# Antibody changes against a YCII-related domain-containing protein

The target, a YCII-related domain-containing protein: MAWFIKTETFRWPHSQLLPHLRAHHRWVERLRGEGVVISSGYLVDDESRPGGGGLLLLQAEDHAAAEALVRQDPMVLSGGVDWRLQGWKPAVGDLGVH

The starting antibody Fv, numbered sequentially along each chain: VH: EVQLVESGGGLVKPGGSLRLSCAASGFTISDYVMHWVRQAPGKGLEWVSSIIWIVGNRYYADSVKGRFTISRDNSGNSLFLQMNSLRVEDTAVYYCARTTSYFENDELILLFGNWGQGTLVTVSS VL: QSVLTQTPSASGTPGQRVTISCSGSRSNIDENYLYWFQQFPGAAPQLLIYRADKRPSGVPARFSGSKSDTSASLAISGLRSEDEAHYYCAARDRSRNTWVFGGGTKVTVL

Every structure and binding outcome here comes from computed models of the interface, not from measurement.

## CDR-H2 and the surface around target Glu34

Q: Heavy Ile52 rests against target Glu34, Gly35 and Val36. Does Ile52Val compromise recognition of the target?

A: No, predicted recognition improves, and this variant becomes the current lead. Val52 keeps target Gly35 and Val36 but leaves Glu34, while heavy Trp53 loses target Leu69. The smaller side chain may fit this loop more comfortably.

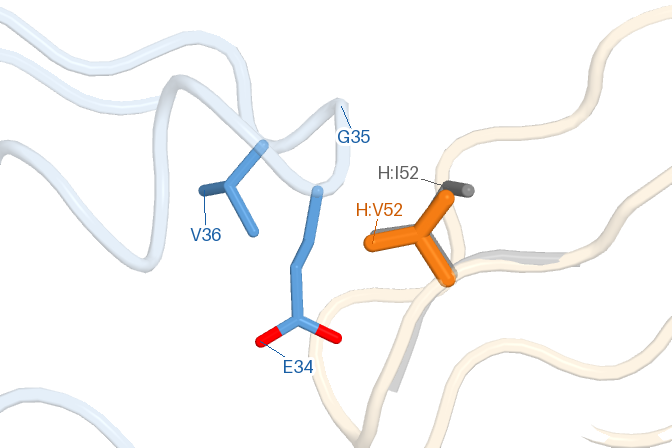
Heavy Ile52Val, with the old side chain gray, the new one orange, and target Glu34, Gly35 and Val36 blue. These views use one predicted model apiece and draw its polar contacts as dashes; only those that persist from model to model count as bonds in the text.

Q: Heavy Val55 touches target Val36, Ala60 and Leu69 and hydrogen-bonds to Glu61, backbone to backbone. Heavy Leu110 touches target Glu34. Does the Val55Asp, Leu110Glu variant bind less well than the current lead?

A: Yes, far less well by prediction, with no reliable placement on the target. Burying a carboxylate among nonpolar residues and putting another near target Glu34 could both be costly.

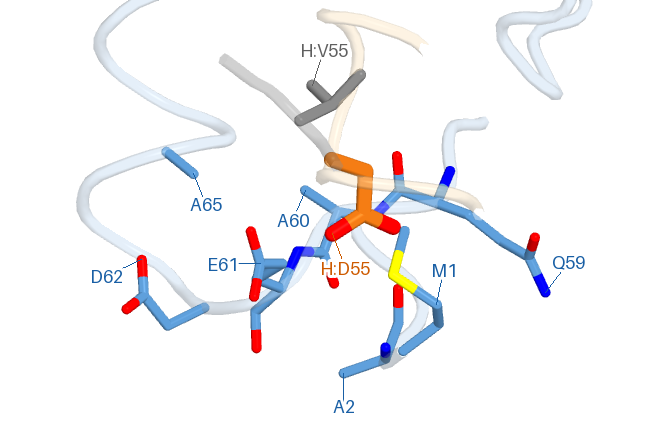
Heavy Val55Asp, overlaid on the earlier pose, near target Ala60, Glu61 and Ala65.

Q: Heavy Val33 lies against target Glu34. Assuming Val33His were built, would it beat the current lead at binding?

A: Probably not; it is predicted to fall short. His33 still meets target Glu34, but heavy Val52 loses target Val36, and heavy Trp53 trades packing against target Arg30 and Glu34 for Gln72. The ring may crowd its neighbours.

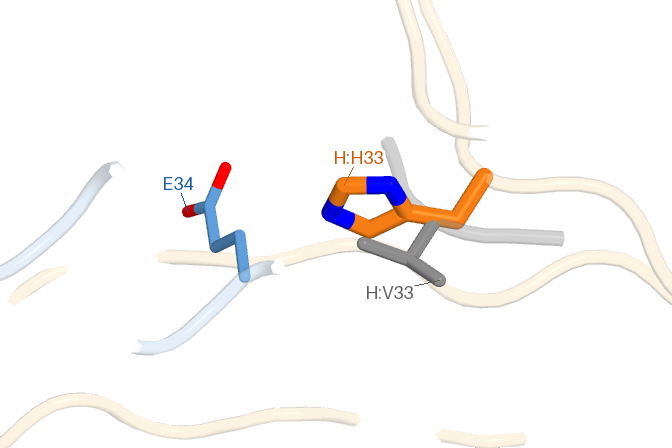
Heavy Val33His beside target Glu34.

Q: Heavy Asn57 touches target Met1 and hydrogen-bonds to Gln59. Does Asn57Leu compromise recognition?

A: Yes, modelled recognition suffers. Leu57 touches target Met1, Val36 and Gln59, but its side chain cannot hydrogen-bond, and heavy Ile54 loses target Ala65. Added packing apparently cannot replace the polar link.

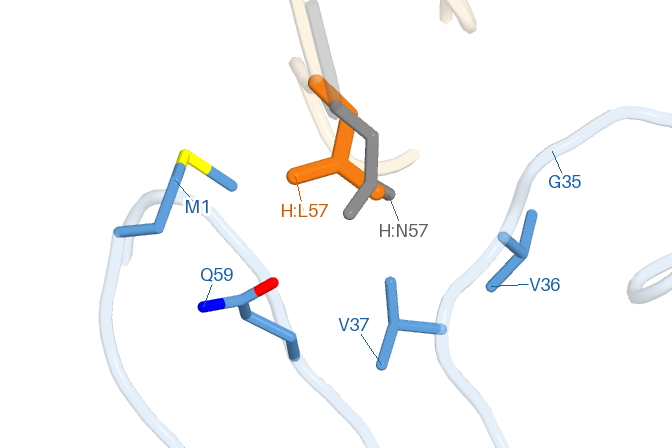
Heavy Asn57Leu with target Met1, Val36 and Gln59.

Q: Heavy Val52 meets target Gly35 and Val36, and heavy Asn57 meets target Met1 and Gln59. Does the Val52Ile, Asn57Leu variant bind less well than the current lead?

A: Yes, predicted binding is far weaker. In a shifted pose, Ile52 touches only target Val36, and Leu57 meets target Val36 and Ala60. Each residue fares worse separately, so their costs probably combine.

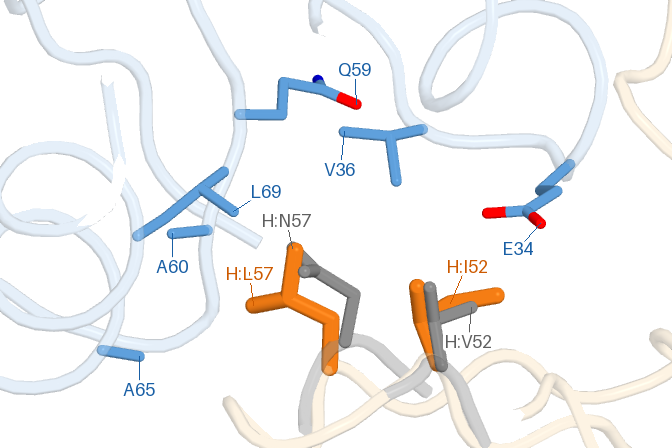
Heavy Val52Ile and Asn57Leu near target Val36, Gln59 and Ala60, with the old binder overlaid on the new pose.

## CDR-H3 alongside CDR-H2

Q: Heavy Ser101 hydrogen-bonds to target Arg30 and Glu34. If Ser101Met were built, would it outbind the current lead?

A: Probably not; the prediction is worse. Met101 touches both residues without those bonds. Light Tyr33 gains a hydrogen bond to target Glu34, but heavy Val33, Val52 and Trp53 all lose packing. This charged helix face seems to prefer a small polar partner here.

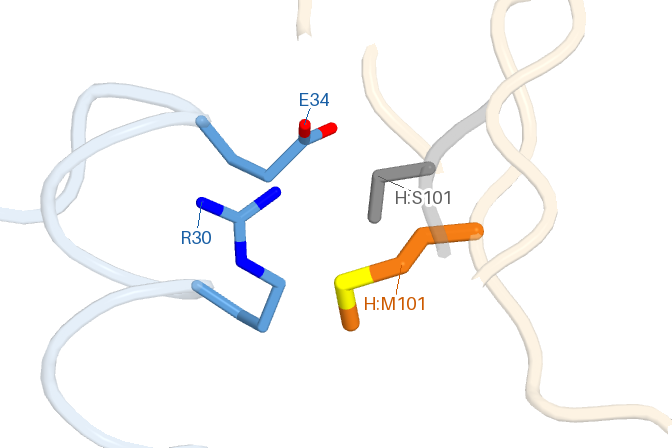
Heavy Ser101Met with target Arg30 and Glu34.

Q: Heavy Ile109 has no lasting contact with the target. Does Ile109Val compromise recognition?

A: No, predicted recognition is essentially unaffected. Val109 also stays clear of the target, which probably explains why trimming it matters little. The current lead keeps isoleucine.

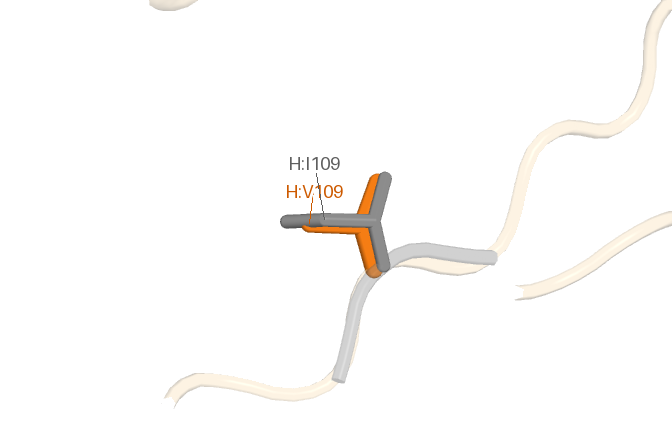
Heavy Ile109Val, with no target residue near enough to draw.

Q: Heavy Asn57 hydrogen-bonds to target Gln59, and heavy Ser101 to target Arg30 and Glu34. Does the Asn57Phe, Ser101Trp variant bind less well than the current lead?

A: Yes, it is expected to bind far less well, and no dependable pose emerges. Bulky aromatics probably crowd these polar sites, though their separate effects are unknown.

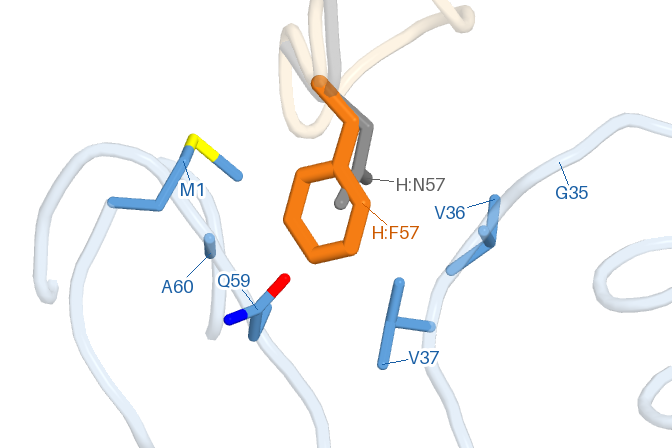
Heavy Asn57Phe, overlaid on the earlier pose, near target Met1, Val37 and Gln59.

## The target's Gly35 loop and its surroundings

Q: Heavy Tyr59 lies against target Gly35 and hydrogen-bonds to its backbone. Assuming Tyr59Arg were built, would it beat the current lead?

A: Probably not; its computed binding is weaker. Arg59 only grazes target Gly35 and Val37, although heavy Trp53 regains target Leu69. A rigid ring likely holds a hydrogen-bonding group in place better than a flexible chain does.

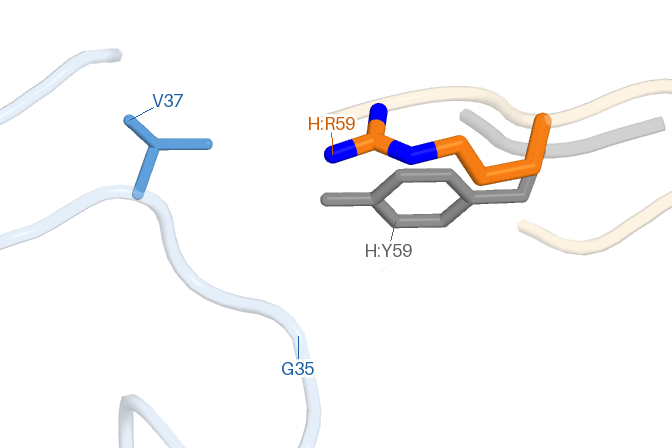
Heavy Tyr59Arg with target Gly35 and Val37.

Q: Heavy Trp53 covers target Arg30, Leu31 and Glu34, hydrogen-bonding to the last. Heavy Asn57 engages target Met1 and Gln59. Do Trp53Lys and Asn57Lys together compromise recognition?

A: No, predicted recognition improves, and both changes enter the current lead. Lys53 forms a salt bridge with target Glu34, while Lys57 keeps target Met1 and the Gln59 hydrogen bond and adds Val37. These gains may outweigh lost packing at heavy positions 53, 54 and 110, but neither lysine can be credited alone.

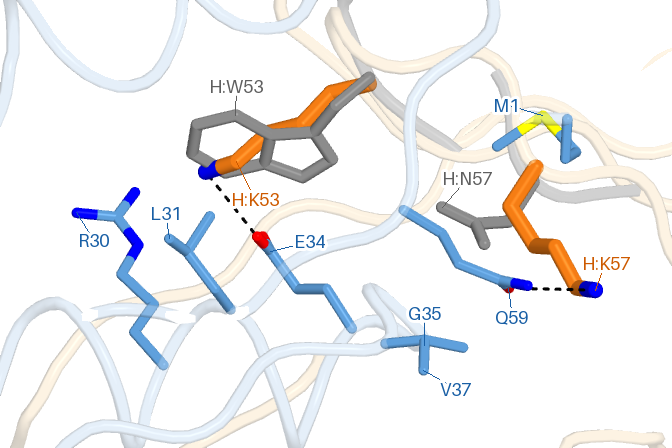
Heavy Trp53Lys and Asn57Lys with target Met1, Glu34, Val37 and Gln59.

Q: Heavy Lys57 engages target Met1, Val37 and Gln59, while heavy Leu110 now just brushes target Gly33 and Glu34. Does the Lys57Leu, Leu110Gln variant bind less well than the current lead?

A: Yes, far less well in the model. Gln110 hydrogen-bonds to the target Gly33 backbone, but Leu57 moves to target Val36 and Ala60, and heavy Val52, Ile54 and Val55 lose packing. Losing the bond to target Gln59 plausibly contributes, as with leucine before.

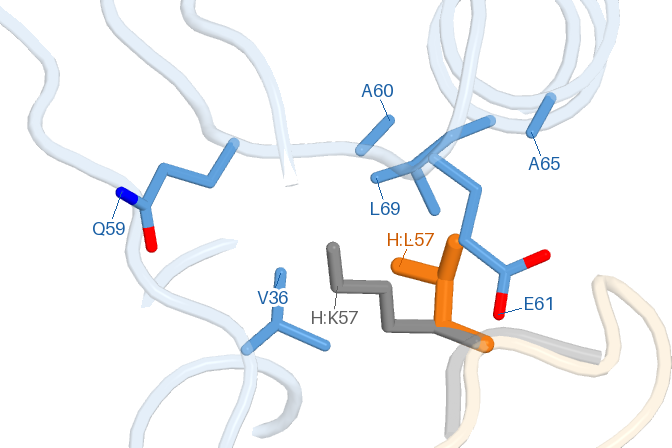
Heavy Lys57Leu near target Val36, Gln59 and Ala60, with the old binder overlaid on the new pose.

Q: Heavy Val52 touches target Gly35 and Val36, and heavy Gly56 scarcely reaches target Met1 and Glu61. If built, would the Val52Gln, Gly56Phe variant outbind the current lead?

A: Probably not; it is predicted to fall far short. Gln52 touches target Gly35 and hydrogen-bonds to the Glu34 backbone, while Phe56 meets target Glu61. These contacts do not explain the drop; loop strain from replacing glycine is one possibility.

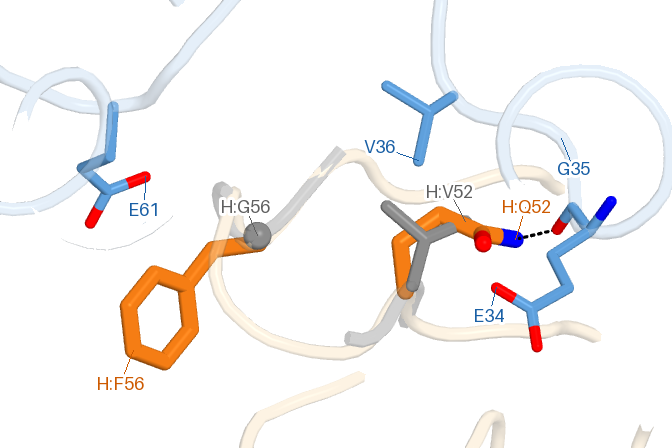
Heavy Val52Gln and Gly56Phe with target Glu34, Gly35, Val36 and Glu61.

Q: Heavy Lys53 pairs with target Glu34, and heavy Lys57 reaches target Met1, Val37 and Gln59. Do Lys53Trp and Lys57Gly compromise recognition?

A: Yes, computed recognition declines. Trp53 spreads over target Arg30, Leu31, Glu34 and Val36, but Gly57 merely skims target Met1, and heavy Tyr59 releases target Gly35. Broader packing seems not to repay the lost polar links.

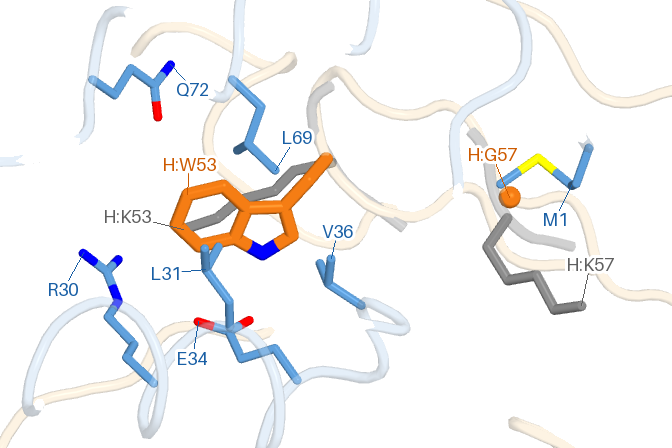
Heavy Lys53Trp and Lys57Gly with target Met1, Arg30, Leu31, Glu34 and Val36.

## The target's Ala68 helix and the light chain

Q: Heavy Ile54 sits on target Ala68 and Leu69, while heavy Phe112 has no persistent target contact. Does the Ile54Val, Phe112Leu variant bind less well than the current lead?

A: No, it is predicted to bind better and becomes the current lead. Val54 keeps the same partners, and Leu112 stays off the target. Heavy Lys53 gains target Leu31 and light Asn97 gains target Gly35, suggesting a subtle reseating that either change could cause.

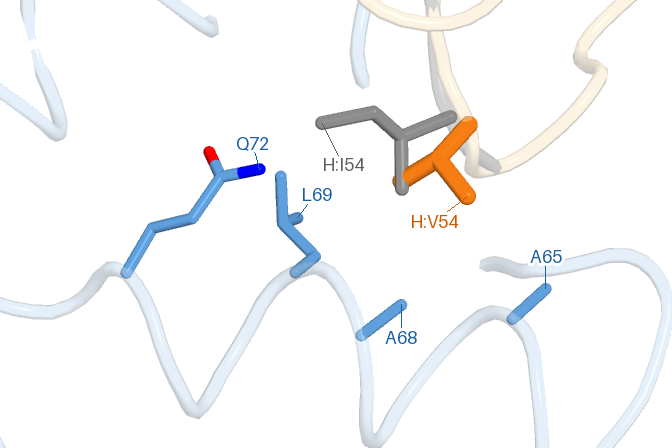
Heavy Ile54Val with target Ala65, Ala68, Leu69 and Gln72.

Q: Light Asn97 rests on target Gly35. Assuming Asn97Asp were built, would it beat the current lead?

A: Probably not; weaker binding is expected. Asp97 hardly reaches target Gly35, heavy Lys53 loses target Leu31, and heavy Leu108 loses target Gly33. A negative charge may sit poorly near the target's backbone carbonyls.

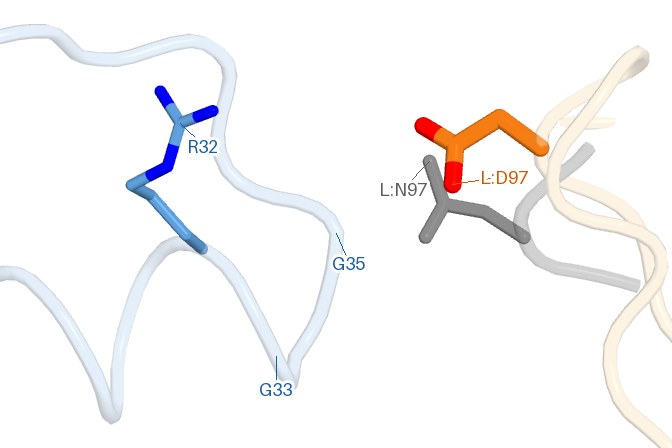
Light Asn97Asp with target Arg32, Gly33 and Gly35.

## The whole interface

The best design carries heavy Ile52Val, Trp53Lys, Ile54Val, Asn57Lys and Phe112Leu. Its interface is confidently modelled, and its predicted binding is far better than the starting design's.

Its sequence: VH: EVQLVESGGGLVKPGGSLRLSCAASGFTISDYVMHWVRQAPGKGLEWVSSIVKVVGKRYYADSVKGRFTISRDNSGNSLFLQMNSLRVEDTAVYYCARTTSYFENDELILLLGNWGQGTLVTVSS VL: QSVLTQTPSASGTPGQRVTISCSGSRSNIDENYLYWFQQFPGAAPQLLIYRADKRPSGVPARFSGSKSDTSASLAISGLRSEDEAHYYCAARDRSRNTWVFGGGTKVTVL

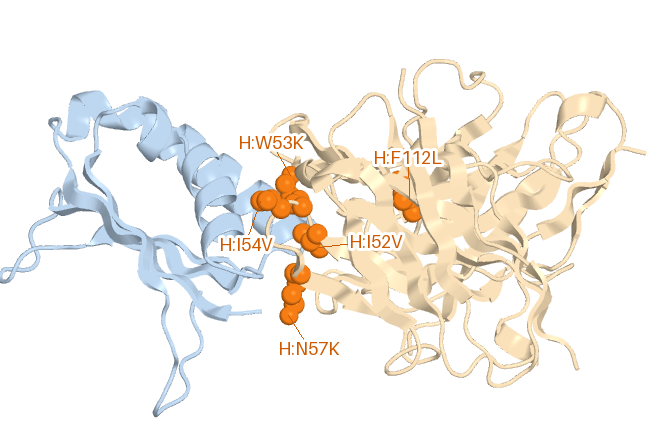
The final complex, with the target pale blue, the binder pale orange and the changed side chains as orange spheres.

The predictions favor an interface carried mainly by the heavy chain. Compact valines suit heavy positions 52, 54 and 55, against target Val36, Ala60, Ala68 and Leu69. Around them, the favored partners are polar: heavy Lys53 and Ser101 for target Glu34, a hydrogen-bonding side chain at heavy 57 for target Gln59, and heavy Tyr59 and neutral light Asn97 for target Gly35.

The final model also keeps salt bridges from heavy Arg58 to target Glu61 and from heavy Asp106 to target Arg26, with heavy Phe103 and Leu108 lying along the target's Arg30 helix, though no variant tests these positions.

The predictions disfavor trading hydrogen bonds for hydrophobic bulk at heavy 57 or 101, histidine at heavy 33, arginine at heavy 59 and aspartate at light 97. On the weaker evidence of paired changes, they also caution against acids at heavy 55 and 110 and larger side chains at heavy 52 and 56.